The binder covers a mixed surface on its target, a toxin: a patch of β-strands bearing hydrophobic side chains, bordered by loops with histidines and tyrosines and by helices rich in lysine and arginine. All structures and binding outcomes here are computed predictions, with no experimental measurement behind them.

Target sequence: MKRFEWDKAKNAKLKKERGIGFEDITAAILLGDLMDVIGHHNPDKYPNQNVYVVKIEDYIYLVPFVEDEEKKFLKTIYPSRKMTKKYVTERKKL

Starting minibinder, 63 residues: MEELKNFVREVFKDPPEDFSKSIIEDFLSETSKESFVFLAYVLIYFFPEGGEKAAEELLRLAQ

Backbone model:
């Protein structure tokens, strides 16, 4: 099991400015709210670059991360209206 | 690198309401070309409507 890591100063800035930090992301993944994992556009060149698609409170966050043999390093957290529409709004219509 | 940053600035010069300045500033502070392209691709591809075309242009400029 690989551990999650991140830049602590980045995490503090995200929490201050966006109200959400990497701890919220890892908690959501452990609770089963990981909706998808999306690979890089060019996976042959960048096989270690991936994106978590994570649901928190009916909203979708995209979390780019890089992975090595020991860890998954979370780069940032992007809120996504487009993906919320796809993964939350459209699925509720079913 | 400056051409890539200018392209991203044009894509987001009139950003949606819930898109914060801190996302743009954080993104533009990236010093690694590889990391910049990765983060920019994710942001452009998945955020604006029709962003797939702009994301492909980003990759072309990064070559």
């Amino acid at each position: 099991m690989k551990r999650f890591e991140w830049d602590k100063a980045k995490n503090a800035k995200l929490k201050k400015e966006r109200g959400i930090g990497f701890e919220d992301i890892t908690a959501a993944i452990l609770l089963g709210d990981l909706m998808d994992v999306i690979g890089h556009h060019n996976p042959d060149k960048y096989p270690n670059q991936n994106v978590y698609v994570v649901k928190i409170e009916d909203y979708i966050y995209l979390v780019p991360f890089v992975e090595d043999e020991e860890k998954k390093f979370l780069k940032t957290i992007y809120p996504s209206r487009k993906m919320t529409k796809k993964y939350v709004t459209e699925r509720k219509k079913l | 690198m400056e051409e890539l940053k200018n392209f991203v600035r044009e894509v987001f010069k009139d950003p949606p309401e819930d898109f914060s300045k801190s996302i743009i500033e954080d993104f533009l502070s990236e010093t690694s070309k590889e990391s910049f392209v990765f983060l920019a691709y994710v942001l452009i591809y998945f955020f604006p409507e029709g962003g797939e075309k702009a994301a492909e242009e980003l990759l072309r400029l990064a070559q």

The binder's third helix lies across the strands, its second reaches target Lys10, Glu17 and Arg18, and its fourth meets target His41. Each mutant is compared with the baseline, the best design up to that point.

## Mutant 1: Y41F

Predicted binding after Y41F is far weaker. Binder Tyr41, in helix 3, rests against target His41. Phenylalanine keeps the ring, yet the mutant cannot be placed reliably on the target. The hydroxyl seems to matter, though the contacts do not show why.

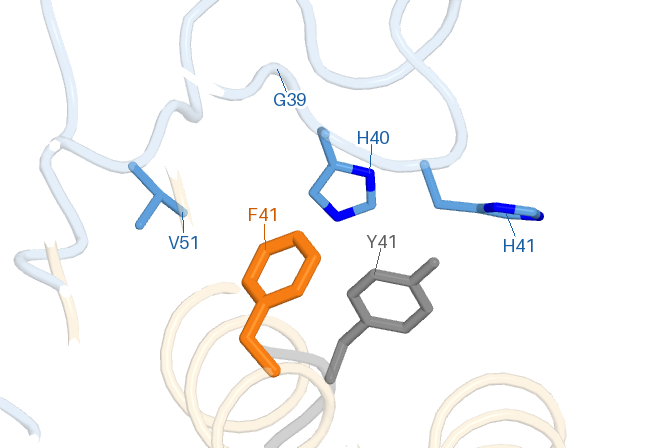
Y41F overlaid on the baseline pose, with the old side chain gray, the new one orange, and target His40, His41 and Val51 blue. In every panel, a dashed line is a polar contact in that particular model; the text counts only contacts that most of the models share.

## Mutant 2: I23D

For I23D, the computed call is weaker binding than the baseline. Binder Ile23, in helix 2, nestles against target Arg18 and Tyr78, while the mutant has no dependable binding mode. Despite the nearby arginine, a carboxylate is probably a poor replacement for nonpolar packing.

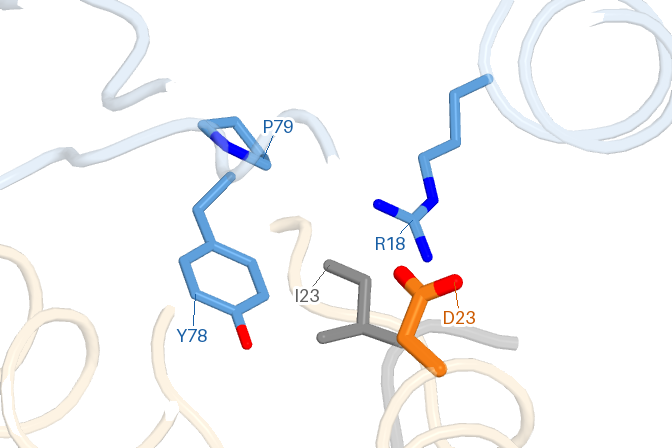
I23D overlaid on the baseline pose, near target Arg18, Tyr78 and Pro79.

## Mutant 3: F27Y

According to the prediction, F27Y makes the binder far worse at holding the target. Binder Phe27, in helix 2, only grazes target Tyr78, but with tyrosine the docking becomes uncertain. The added hydroxyl may lack room or a hydrogen-bond partner.

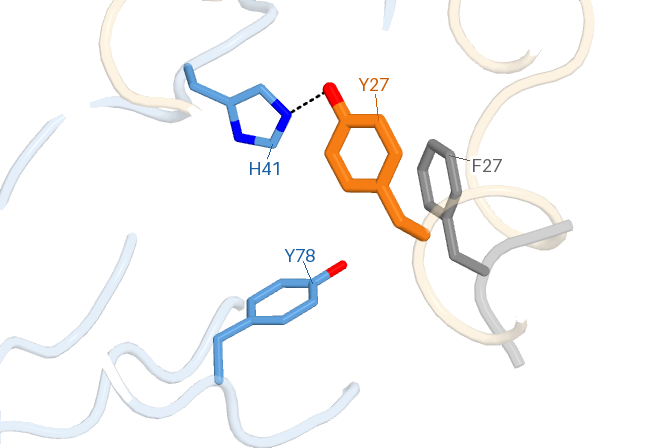
F27Y with target His41 and Tyr78.

## Mutant 4: L39Q

If L39Q is introduced, the target is expected to find the binder about as tight a partner. Binder Leu39, in helix 3, contacts target Pro64 and Lys75, and its backbone hydrogen-bonds to target Tyr78. Glutamine gives up Pro64 but keeps the rest, which apparently suffices. Binder Asp26 also stops packing against target Lys10. The baseline retains leucine.

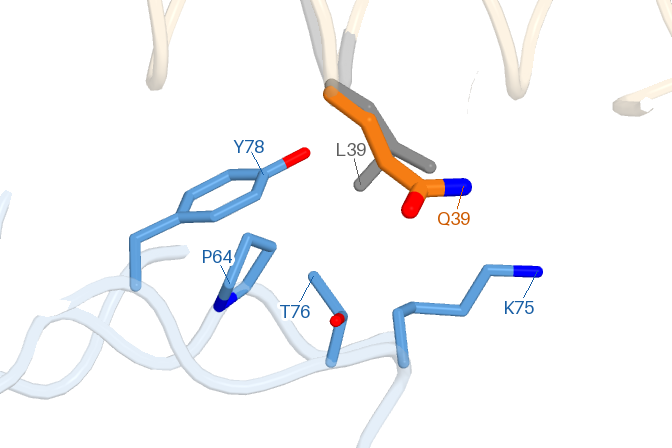
L39Q among target Pro64, Lys75 and Tyr78.

## Mutant 5: S22N

With S22N, the modelled complex stays about as strong as before. Binder Ser22, in helix 2, hydrogen-bonds to target Glu17, which asparagine merely brushes, so that bond looks dispensable. Elsewhere, binder Phe38 gains packing with target Phe65, and binder Asp26 loses packing with target Lys10. Serine stays.

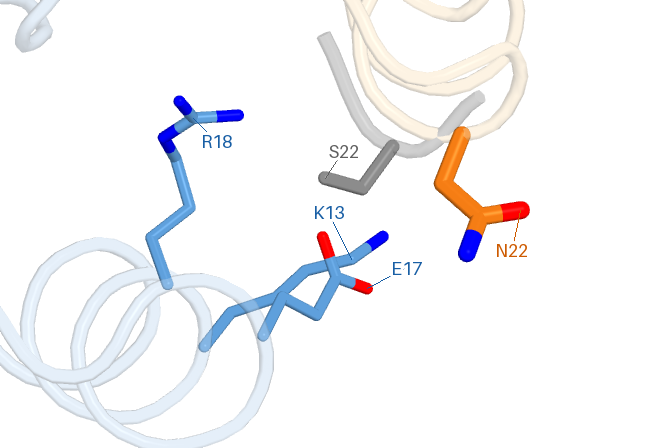
S22N beside target Lys13, Glu17 and Arg18.

## Mutant 6: S22R

Relative to the baseline, S22R greatly weakens the predicted association. Arginine could in principle replace serine's hydrogen bond to target Glu17 with a salt bridge, but no convincing complex emerges. A long, charged side chain may fit badly here, with target Lys13 and Arg18 also close.

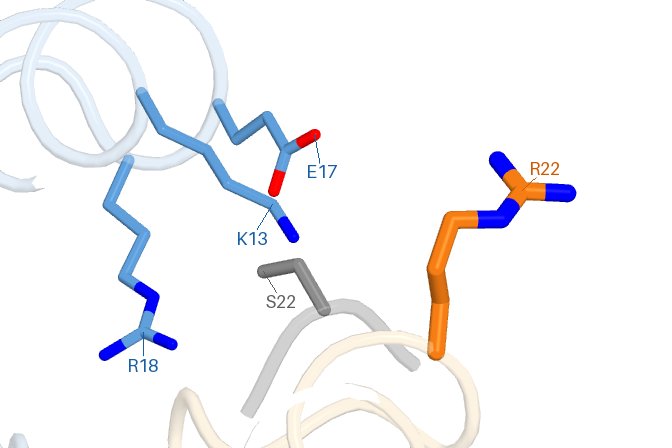
S22R overlaid on the baseline pose, near target Lys13, Glu17 and Arg18.

## Mutant 7: I23L

Binding after I23L is predicted to be weaker. Binder Ile23's fit against target Arg18 and Tyr78 gives way to an uncertain pose, as it does with aspartate. Since leucine is similarly hydrophobic, isoleucine's β-branched shape probably counts too.

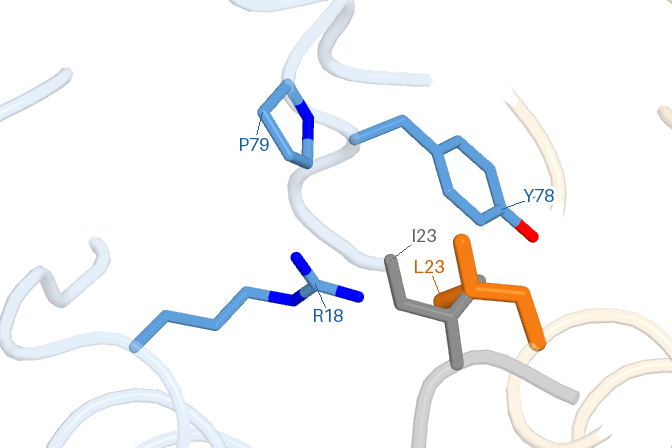
I23L with target Arg18, Tyr78 and Pro79.

## Mutant 8: I24V

The computed call for I24V is essentially unchanged binding. Neither side chain makes lasting contact with the target from this helix 2 position, which may explain why removing a carbon matters little. The baseline keeps isoleucine.

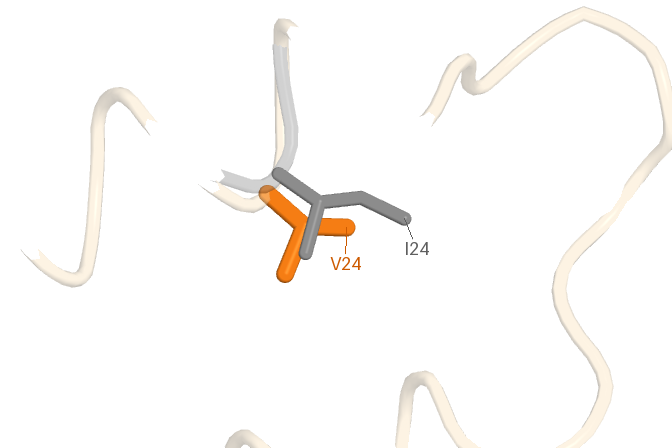
I24V, with no target residue close enough to draw.

## Mutant 9: F27L

According to the prediction, F27L makes the binder better at holding the target. Binder Phe27's glancing contact with target Tyr78 disappears, and leucine forms no persistent replacement. Binder Asp26 loses packing with target Lys10 and approaches the like-charged target Glu17. None of this explains the gain, though a smaller nonpolar residue may let helix 2 settle more comfortably. F27L joins the baseline.

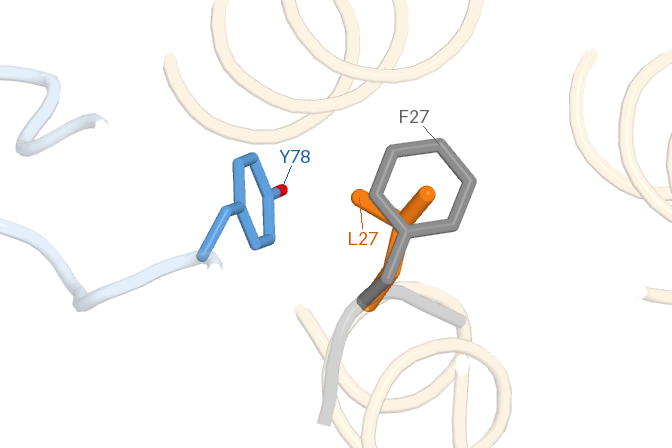
F27L beside target Tyr78.

## Mutant 10: F47T

If F47T is added, the target is expected to find the binder a far tighter partner. Binder Phe47, at the end of helix 3, lies against target Tyr78, Pro79 and Ser80. Threonine keeps the Ser80 contact and forms backbone-to-backbone hydrogen bonds with target Arg81 and Lys82.

Binder Asp18 also gains a hydrogen bond to target Tyr59, while binder Val42 and Glu49 pack against target Leu62 and Lys82, respectively. Removing the ring plausibly lets the main chains draw together. F47T is carried forward alongside F27L.

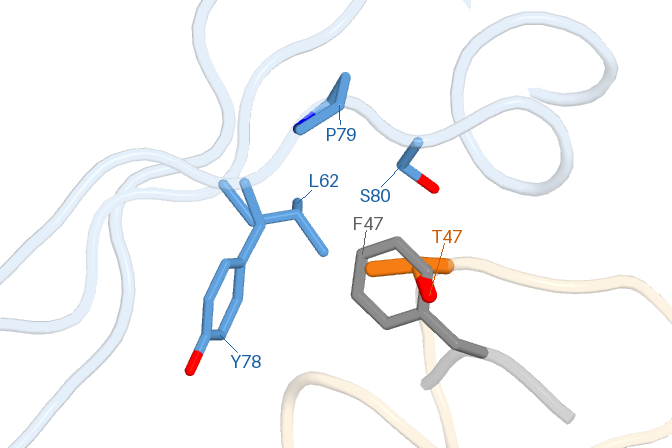
F47T with target Leu62, Tyr78, Pro79 and Ser80.

## Mutant 11: L39Y

Owing to L39Y, the modelled complex weakens. Tyrosine preserves leucine's packing with target Pro64 and Lys75 but loses the backbone hydrogen bond to target Tyr78. The bond from binder Ser35 to target Lys75 also goes, although binder Phe38 now reaches target His41. The bulky ring may displace helix 3 in a way that glutamine does not.

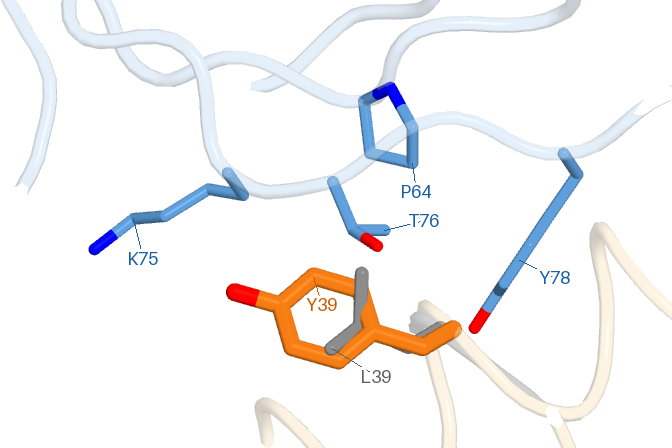
L39Y among target Pro64, Lys75 and Tyr78.

## Mutant 12: L59E

Relative to the baseline, L59E sharply weakens the predicted association. Binder Leu59, in helix 4, leans on target His41, and glutamate keeps that contact while adding a hydrogen bond. However, binder Asp18 loses its bond to target Tyr59, binder Phe38 leaves target His40, and binder Val42 trades target Leu62 for Pro64. A charge here may unsettle the wider interface.

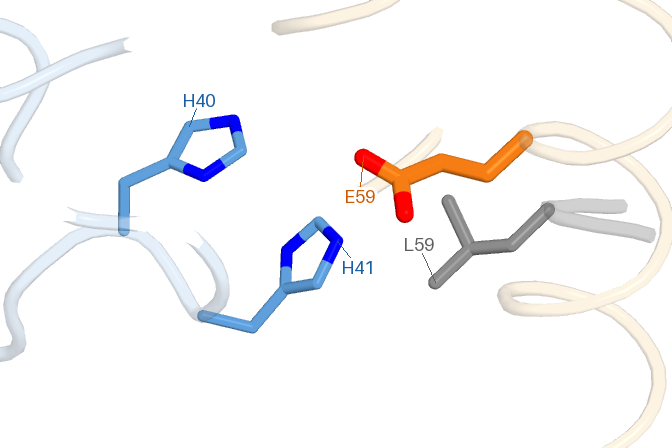
L59E beside target His40 and His41.

## Mutant 13: F38N

Predicted binding after F38N is far weaker. From helix 3, binder Phe38 spans target His40, Gln49, Asn50, Val51 and Pro64. With asparagine there is no reliable docked arrangement, presumably because a small polar amide cannot fill the ring's place.

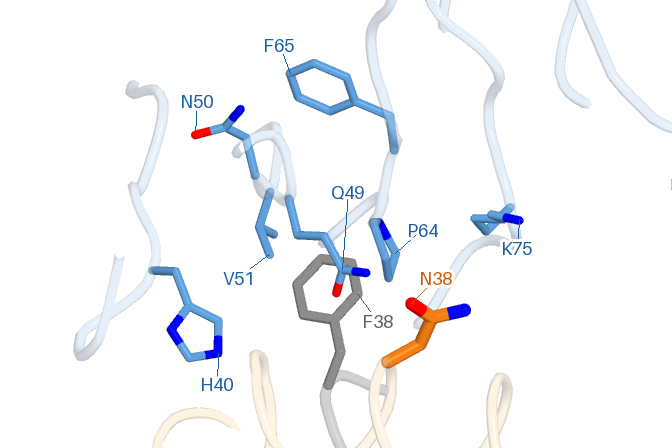
F38N among target His40, Gln49, Asn50, Val51 and Pro64.

## Mutant 14: F19V

For F19V, the computed call is improved binding. Binder Phe19, in the loop before helix 2, sits against target Pro79, which valine scarcely reaches. Binder Glu17 gains a salt bridge to target Arg81, and binder Asp18 hydrogen-bonds to that arginine's backbone.

The backbone of binder Pro48 takes over from Thr47 in bonding to target Lys82, while binder Thr47 and Glu49 lose packing with target Ser80 and Lys82, respectively. The smaller side chain may free its loop to make better polar contacts. F19V joins the baseline.

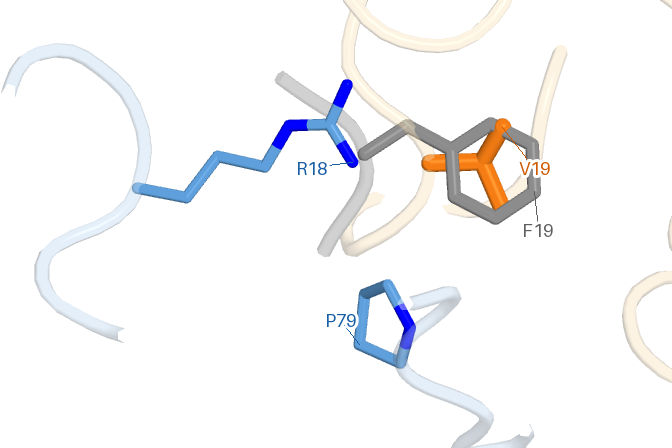
F19V near target Arg18 and Pro79.

## Mutant 15: L59D

According to the prediction, L59D makes the binder much worse at holding the target. Aspartate exchanges leucine's packing against target His41 for a hydrogen bond. Binder Asp18 and Phe38 lose packing with target Pro79 and Asn50, respectively, and binder Glu49 loses its salt bridge to target Lys85. As with glutamate, the new bond seems poor compensation for a hydrophobic side chain.

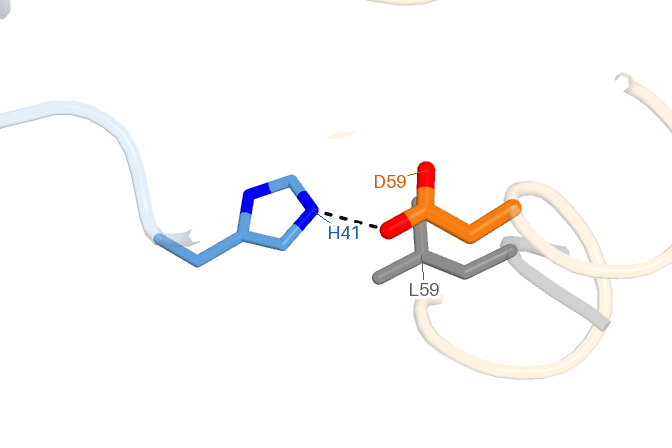
L59D beside target His41.

## Mutant 16: F38M

If F38M is introduced, the target is expected to find the binder a looser partner. Methionine retains phenylalanine's contacts with target Gln49 and Pro64 but swaps His40, Asn50 and Val51 for Phe65 and Val66. The salt bridge between binder Glu17 and target Arg81 also breaks. A flexible nonpolar chain appears to replace the ring only in part.

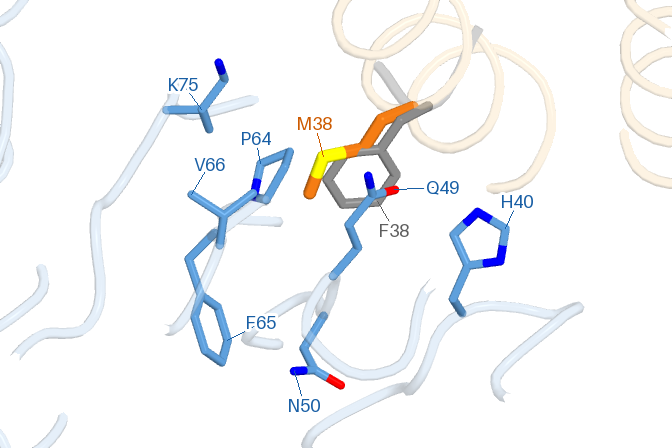
F38M among target His40, Gln49, Pro64, Phe65 and Val66.

## Mutant 17: S22E

Owing to S22E, the modelled complex weakens greatly. Glutamate presses against target Glu17 without serine's hydrogen bond. Binder Asp18 and Pro48 also lose their bonds to target Tyr59 and Lys82, respectively. Repulsion may contribute, but arginine fares badly too, suggesting that long side chains of either charge are unwelcome.

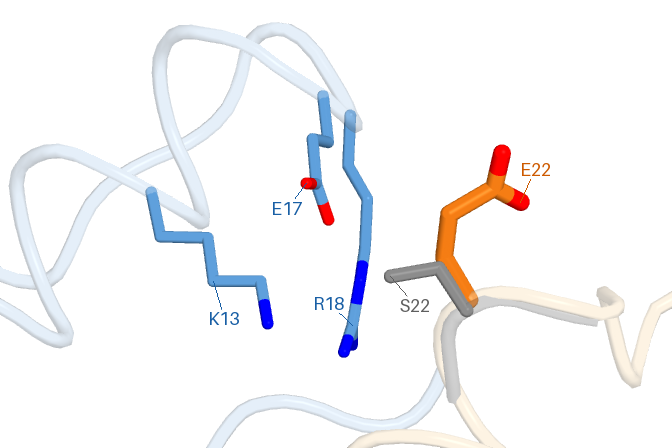
S22E beside target Lys13, Glu17 and Arg18.

## What the predictions favor

The best design overall combines F19V, F27L and F47T, and its predicted binding is far stronger than that of the starting design.

Final sequence: MEELKNFVREVFKDPPEDVSKSIIEDLLSETSKESFVFLAYVLIYFTPEGGEKAAEELLRLAQ

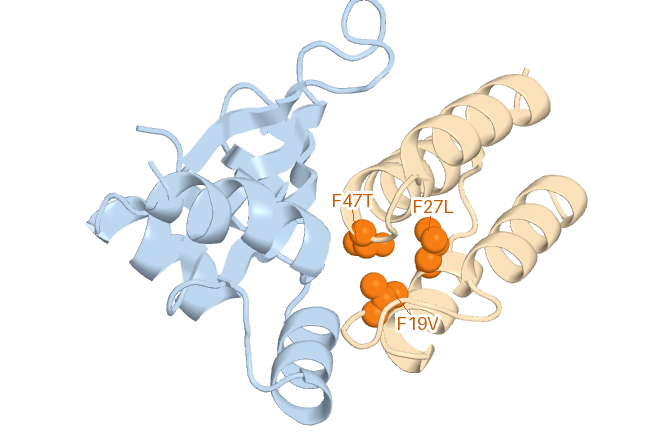
The final complex, with the target pale blue, the binder pale orange, and the side chains from F19V, F27L and F47T as orange spheres.

The predictions favor a hydrophobic face on binder helix 3, with Phe38 over target Val51 and Pro64, Tyr41 against target His41, and leucine or glutamine at position 39. Binder Val42, Leu43 and Phe46 extend this face, although no mutant tests them. On either side, the preferred binder residues are β-branched Ile23, against target Arg18 and Tyr78, and nonpolar Leu59, against target His41.

At the rim, acidic binder residues pair with the target's lysines and arginines, and binder position 22 suits a small, neutral, polar side chain. Near target Tyr78 and Pro79, smaller residues outperform phenylalanine: valine at binder position 19, leucine at 27 and threonine at 47.

In the binder, the predictions argue against long charged side chains at 22, aspartate or leucine at 23, tyrosine at 27 or 39, acids at 59, and removal of either the ring at 38 or the hydroxyl at 41.